Side-chain replacements in a minibinder against the di-iron protein Ric

The target was Ric, an iron-sulfur cluster repair di-iron protein from Erysipelotrichaceae. Its binding site comprised two helical stretches and the loop leading into the second.

Target sequence: MTIKEYIQEHQERLDLYTKAIVKAHGQHHPEVYEVRELYKEIEMRSLHDQDVQQALTKLKTVTSDFAVPSDVCQTFLQTYEMLGELAEIAASERQSAC

Starting minibinder, 93 residues: NPTPEEIERNVRILRAFHAYIMSVKKAIAESEDPRQGRELSREDIRSHIRTLEWILAEAKKLEDITDEDVVILRVVVVNSATQVLSLLRRLLQ

Structure prediction before any mutation:
Amino acid sequence: MTIKEYIQEHQERLDLYTKAIVKAHGQHHPEVYEVRELYKEIEMRSLHDQDVQQALTKLKTVTSDFAVPSDVCQTFLQTYEMLGELAEIAASERQSAC
Amino acid sequence: NPTPEEIERNVRILRAFHAYIMSVKKAIAESEDPRQGRELSREDIRSHIRTLEWILAEAKKLEDITDEDVVILRVVVVNSATQVLSLLRRLLQ
């Protein structure tokens, strides 16, 4: 499975869920505003066959390697799980291309 | 079609549901941490289960509202209530 295929399969949920964590947790967890922006950049670049590595690196940093805070809801956890899966796919693609 | 006032009311209600769900999740976590020693009686657990079932039914009534804030918050509430309900039911076993 490629990054583009993962995004195409999960695009509706990823778009909804990255909005949801901003709306539900943005005041206490302001980093999710950048998480939403980085996801939309990755979405756009992937669907146009552009490189996503810089945005993925920033996303990993902003989320502290997709660490889920203890004070957040299930939607937040599922969002970071999907973004973490996306990063794992990207790592596998880099290894295969070598 | 819902008025802006009706949408604002539904958003406020969904935020209150979410805050309640998060408080129950916190109570479960504190009851499982030996250092905090919080007690959750079986009667408290049953009361929370009834409330969460009611919250899910109320959220379902909003399923046809297309306002983006209502759609997003309803998803958050349903997802969180379903998870916490599952945790509570497991505690009764």
């Amino acid at each position: 499975m490629t990054i583009k295929e993962y995004i195409q399969e999960h695009q509706e949920r990823l778009d909804l869920y990255t909005k949801a964590i901003v709306k539900a947790h943005g005041q206490h967890h302001p980093e999710v505003y950048e998480v939403r922006e980085l996801y939309k950049e990755i979405e756009m670049r992937s669907l146009h066959d552009q490189d996503v590595q810089q945005a993925l690196t920033k996303l990993k940093t902003v989320t502290s390697d997709f660490a889920v805070p203890s004070d957040v809801c299930q939607t937040f956890l599922q969002t970071y799980e999907m973004l973490g899966e996306l990063a794992e796919i990207a790592a596998s693609e880099r290894q295969s291309a070598c | 079609n819902p008025t802006p006032e009706e949408i604002e009311r539904n958003v406020r209600i969904l935020r209150a549901f979410h805050a309640y769900i998060m408080s129950v999740k916190k109570a479960i976590a504190e009851s499982e941490d030996p250092r905090q020693g919080r007690e959750l009686s079986r009667e408290d657990i049953r009361s929370h289960i009834r409330t969460l079932e009611w919250i899910l039914a109320e959220a379902k009534k909003l399923e046809d509202i297309t306002d983006e804030d209502v759609v997003i918050l309803r998803v958050v509430v349903v997802n969180s209530a379903t998870q916490v309900l599952s945790l509570l039911r497991r505690l009764l076993q």

One stretch of the target presented Leu16, Tyr17, Ala20 and Ala24 alongside the positively charged Lys19 and Lys23. The loop supplied Val72 and Cys73, and the following helix the polar Gln74, Thr75 and Gln78. The binder met this surface with its first and third helices.

All structures and binding outcomes here were computed predictions, not measurements. Each step was made on the best design so far and compared with it.

Step 1. Carrying alanine in place of Glu68, the binder was predicted to interact far more weakly than the starting design. This third-helix glutamate had rested against target Lys19 and formed a salt bridge with it. The variant could not be placed reliably, perhaps because a methyl group was too short to reach the lysine. Glu68 stayed.

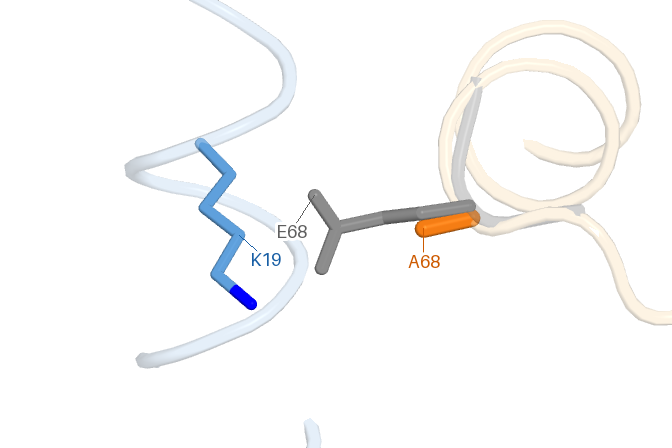
Alanine in place of Glu68 near target Lys19, with the old side chain gray, the new one orange and target residues blue. Here and below, any dashes link polar atoms that lie close in one sampled model; the text goes by what most predictions agree on, which may be fewer bonds.

Step 2. The variant with aspartate in place of Val76 was expected to lose much of its affinity. The valine, midway along the third helix, had lain against target Thr75, and no dependable binding geometry emerged with aspartate. Burying a charge there was probably costly, and the replacement was dropped.

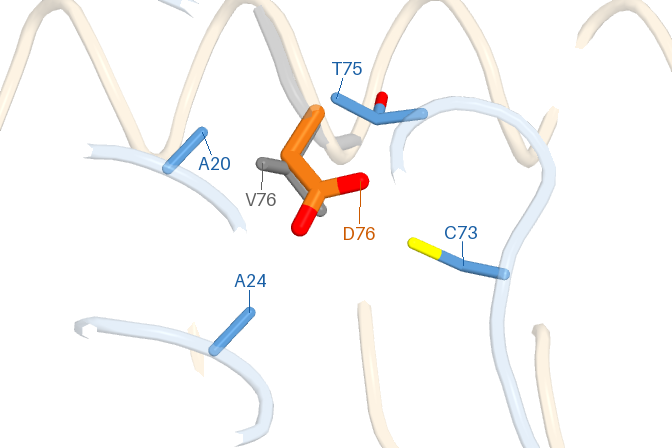
Aspartate in place of Val76, with target Ala20, Ala24, Cys73 and Thr75.

Step 3. With tyrosine in place of Arg15 in the first helix, predicted affinity increased. Arginine had hydrogen-bonded to the backbone of target Lys23, but had also brought two positive charges close together. Tyrosine only grazed the lysine, suggesting that relief of repulsion outweighed the lost bond. Tyr15 was carried forward.

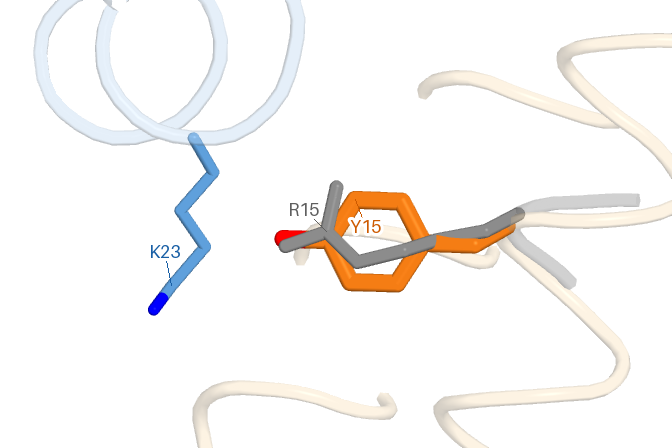
Tyrosine in place of Arg15, beside target Lys23.

Step 4. Leucine in place of Val76 had a favorable effect on modeled binding. Valine had reached only target Thr75, whereas leucine also met Ala20 and Ala24. The longer hydrophobic side chain apparently filled the space above these small residues, spanning both helical stretches. Leu76 was kept.

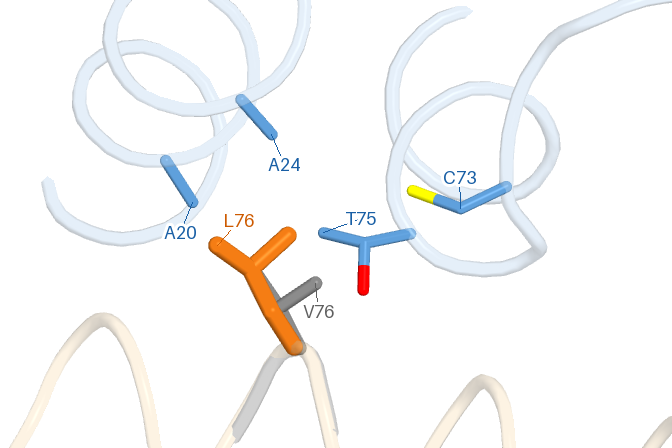
Leucine in place of Val76, with target Ala20, Ala24, Cys73 and Thr75.

Step 5. Carrying histidine in place of Asn79, the binder formed a far weaker predicted interaction. In the best design so far, this third-helix asparagine hydrogen-bonded to target Tyr17 and Thr75. The variant had no trustworthy placement, possibly because the larger ring could not reproduce the amide's bonding geometry. Asn79 remained.

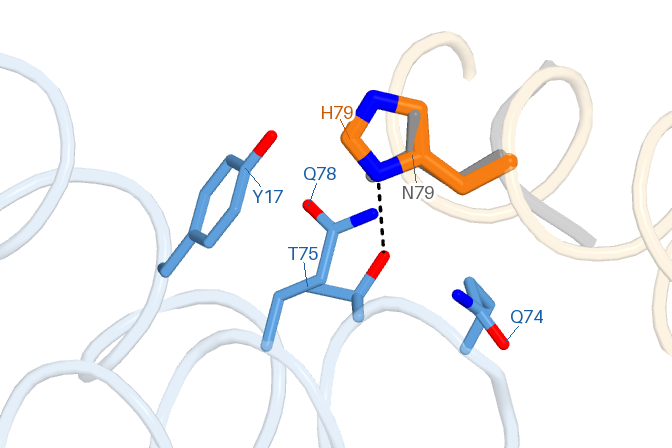
Histidine in place of Asn79, among target Tyr17, Gln74, Thr75 and Gln78.

Step 6. The variant with glycine in place of Asp64 was expected to keep about the same affinity. Neither residue made a persistent contact with the target from this binder loop, consistent with the lack of effect. Asp64 was retained.

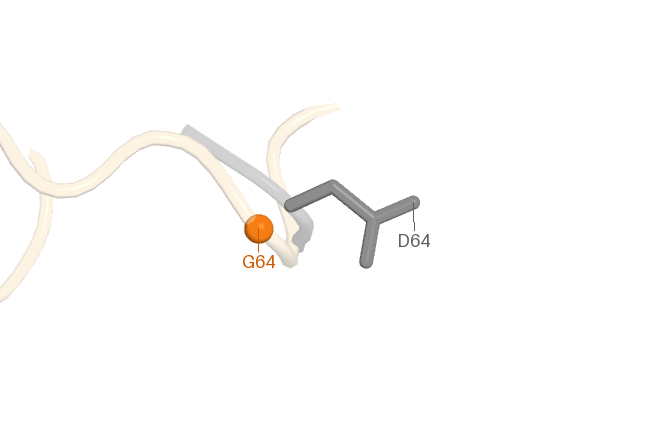
Glycine in place of Asp64, with no target residue near enough to be drawn.

Step 7. With phenylalanine in place of His18, computed affinity rose. From the first helix, histidine had touched target Cys73, while phenylalanine covered both Cys73 and Ala24, a nonpolar patch that probably suited the more hydrophobic ring. Elsewhere, binder Val71 gained contact with target Leu16, and binder Asn79 with target Gln74. Phe18 was adopted.

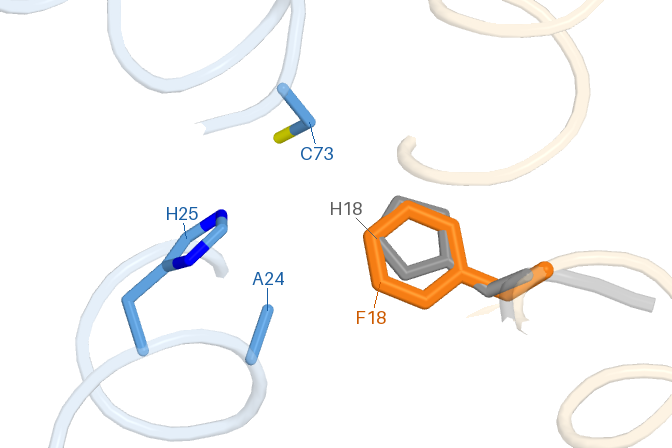
Phenylalanine in place of His18, with target Ala24, His25 and Cys73.

Step 8. Threonine in place of Ile72 was unfavorable for predicted binding. Both side chains lay against target Lys19, Ala20 and Lys23 from the third helix, but binder Asn79 lost its contact with target Gln74. The smaller, polar threonine presumably matched the alanine and the hydrocarbon stems of the lysines less well. Ile72 stayed.

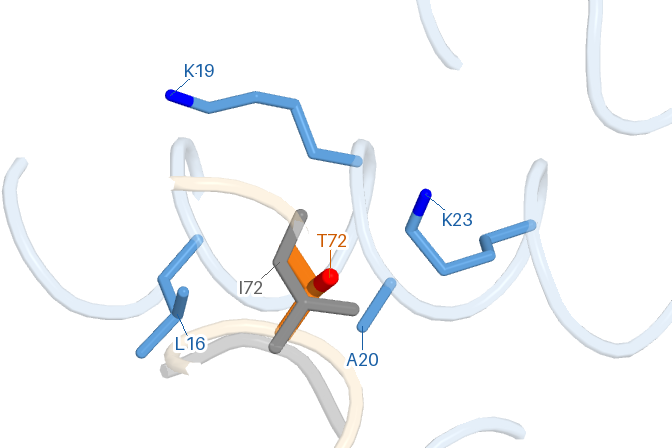
Threonine in place of Ile72, with target Leu16, Lys19, Ala20 and Lys23.

Step 9. Carrying alanines in place of both Leu73 and Ser80, the binder was predicted to interact more strongly. In the third helix, position 73 gave up its contact with target Lys23, while position 80 went from brushing target Cys73 and Gln74 to brushing only Gln74. These contacts did not explain the gain, although alanine's preference for helices may have helped. Neither replacement could be credited alone, and both were carried forward.

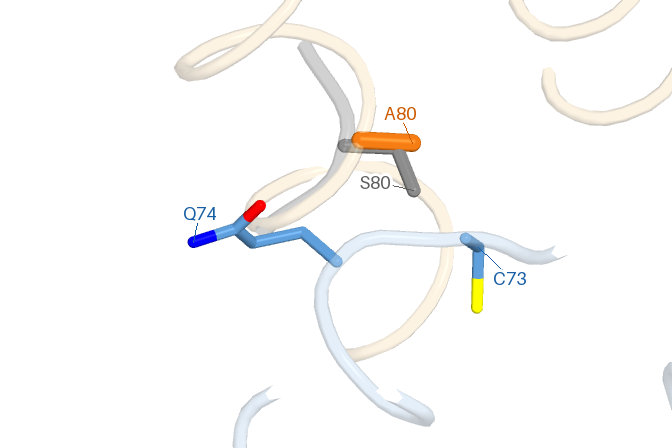
Alanine in place of Ser80, near target Cys73 and Gln74.

Step 10. The variant with aspartate in place of Glu68 was expected to bind about as well as the best design so far. The shorter acid preserved the salt bridge to target Lys19 without packing against it, and binder Val75 gained contact with target Leu16. These changes may have balanced, and Glu68 was retained.

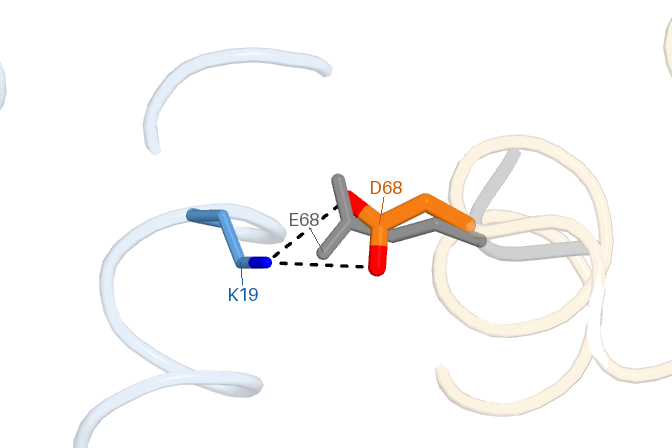
Aspartate in place of Glu68, beside target Lys19.

Step 11. With phenylalanine in place of Tyr15, predicted affinity was essentially unchanged. The faint contact with target Lys23 disappeared, suggesting that neither it nor the tyrosine hydroxyl had contributed much. Tyr15 remained.

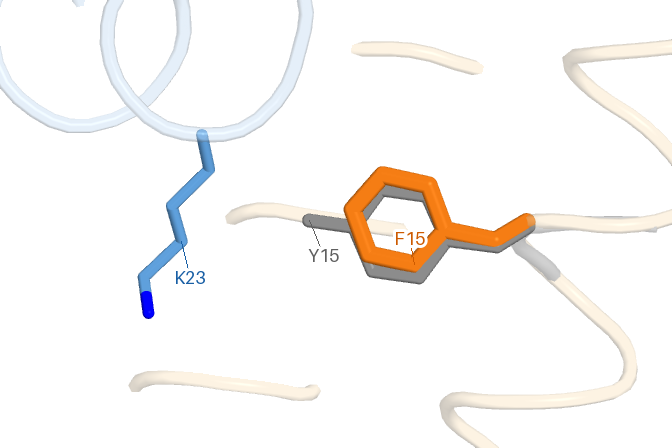
Phenylalanine in place of Tyr15, near target Lys23.

Step 12. Asparagine in place of Phe18, together with glutamine in place of Leu76, was strongly unfavorable for modeled binding. The hydrophobic pair had covered target Ala20, Ala24, Cys73 and Thr75, and the variant found no well-defined position. Polar amides probably shed water at too high a cost on this largely nonpolar surface, though their separate effects were unknown. Neither was kept.

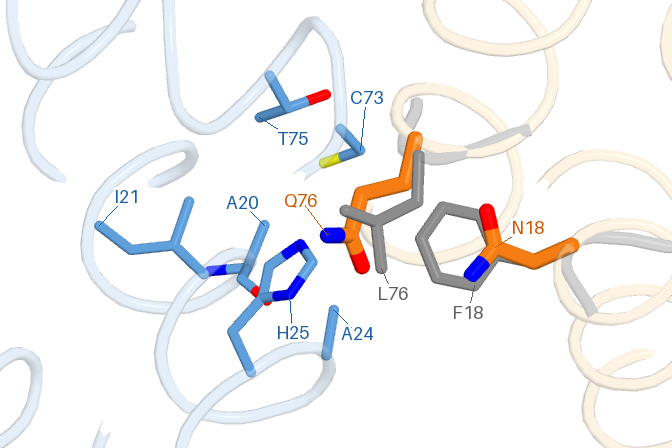
Asparagine in place of Phe18 and glutamine in place of Leu76, with target residues including Ala20, Ala24, Cys73 and Thr75.

Step 13. Carrying phenylalanine in place of Ile72, the binder formed a much weaker computed interaction. Isoleucine had fitted against target Lys19, Ala20 and Lys23, but the variant's placement was uncertain. Taken with the threonine result, this suggested that size and shape mattered as well as hydrophobicity. Ile72 was retained.

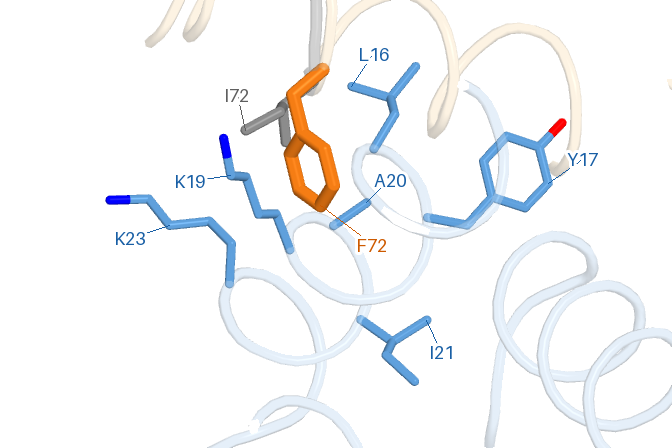
Phenylalanine in place of Ile72, with target residues including Lys19, Ala20 and Lys23.

Step 14. The variant with glutamate in place of Gln83 was predicted to retain similar affinity. This third-helix position still leaned on target Gln74 but no longer hydrogen-bonded to it, so the bond seemed dispensable. Gln83 stayed.

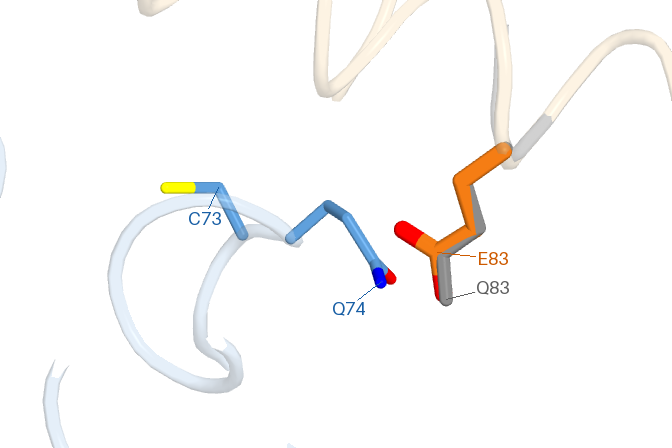
Glutamate in place of Gln83, near target Cys73 and Gln74.

Step 15. With tyrosine in place of Asn79, predicted affinity fell sharply. Asparagine had hydrogen-bonded to target Tyr17 and Thr75 while resting on Gln74, and no reliable complex emerged for the variant. As with histidine, a ring probably fitted poorly in this polar niche. The replacement was discarded.

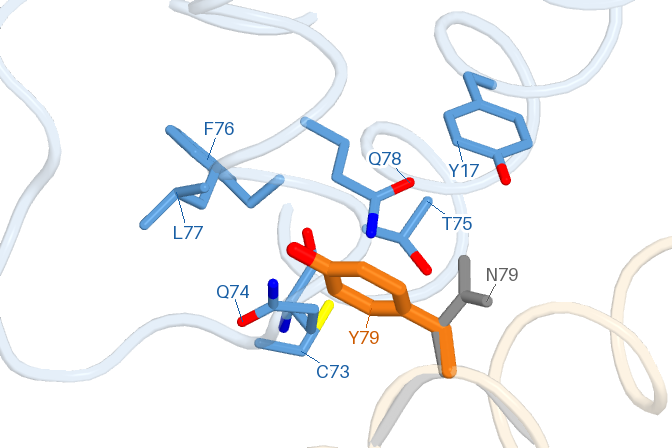
Tyrosine in place of Asn79, with target residues including Tyr17, Gln74, Thr75 and Gln78.

Step 16. Threonine in place of Tyr15 was roughly neutral for computed binding. The light touch on target Lys23 was lost. Since tyrosine, phenylalanine and threonine performed alike, the gain in step 3 most likely came from removing arginine's charge. Tyr15 was left in place.

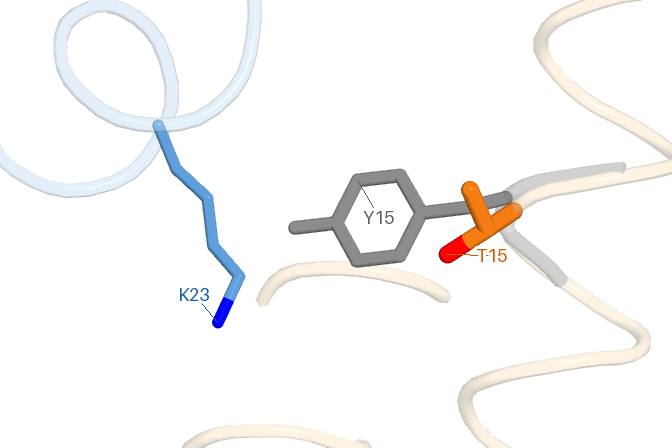
Threonine in place of Tyr15, near target Lys23.

Step 17. Carrying phenylalanine in place of Tyr15 and leucine in place of Glu68, the binder was predicted to roughly match the best design so far. Phenylalanine grazed target Lys23, as tyrosine had, and leucine lay against target Lys19 without a salt bridge. Either packing or charge pairing therefore seemed sufficient at position 68, although alanine had been tried in an earlier, possibly less tolerant design. Neither replacement was adopted.

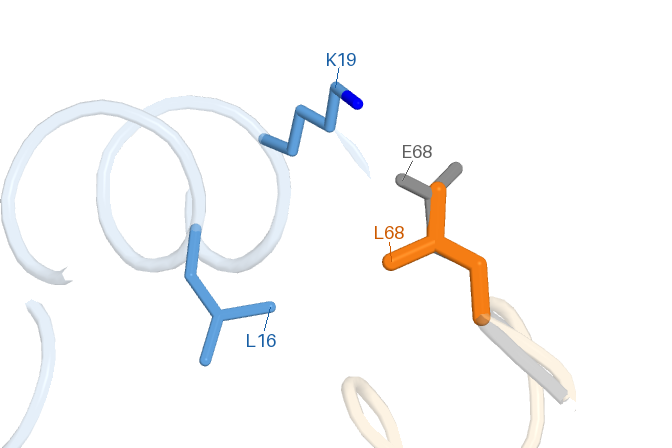
Leucine in place of Glu68, with target Leu16 and Lys19.

Step 18. The variant with proline in place of Asn79 and phenylalanine in place of Gln83 was expected to lose affinity. Both positions still touched target Gln74, but their hydrogen bonds to Tyr17, Thr75 and Gln74 vanished. Binder Lys25 gained a hydrogen bond to the backbone of target Ser70, while binder Val75 met target Leu16 and bonded through its own backbone to Thr75. These additions apparently did not offset the lost bonds or possible helix strain from proline. The two effects could not be separated, and both replacements were dropped.

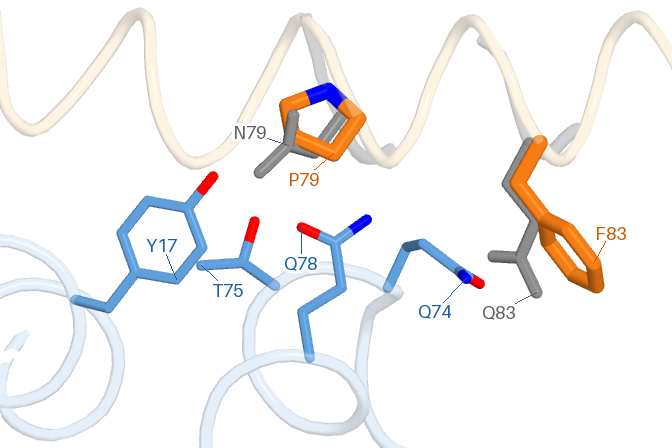
Proline in place of Asn79 and phenylalanine in place of Gln83, with target Tyr17, Gln74, Thr75 and Gln78.

The best design overall came from step 9 and carried Tyr15, Phe18, Ala73, Leu76 and Ala80. It was predicted to bind far better than the starting design, with a confidently modeled interface.

Final sequence: NPTPEEIERNVRILYAFFAYIMSVKKAIAESEDPRQGRELSREDIRSHIRTLEWILAEAKKLEDITDEDVVIARVLVVNAATQVLSLLRRLLQ

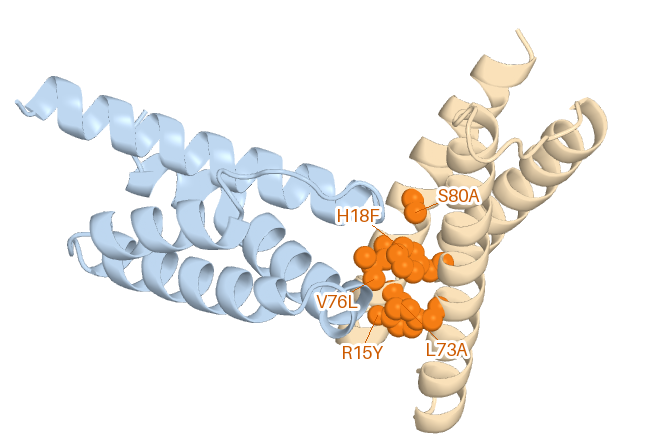
The final complex, with the target pale blue, the binder pale orange and side chains that differ from the start as orange spheres.

The predictions favored a hydrophobic center on the binder: phenylalanine at 18 over target Ala24 and Cys73, leucine at 76 across Ala20, Ala24 and Thr75, and isoleucine at 72 against Lys19, Ala20 and Lys23. Beside it, they favored a compact asparagine at 79, bonding to target Tyr17 and Thr75, and a side chain at 68 able to reach Lys19. Alanines at 73 and 80 were favored as a pair, and position 83 accepted glutamine or glutamate. Binder Met22 and Lys25 held the target loop, and Val71 and Val75 met target Leu16 and Tyr17, but these positions were never varied. The predictions argued against positive charge at 15 near target Lys23, polar or charged groups in the hydrophobic center, and aromatic rings at 72 or 79.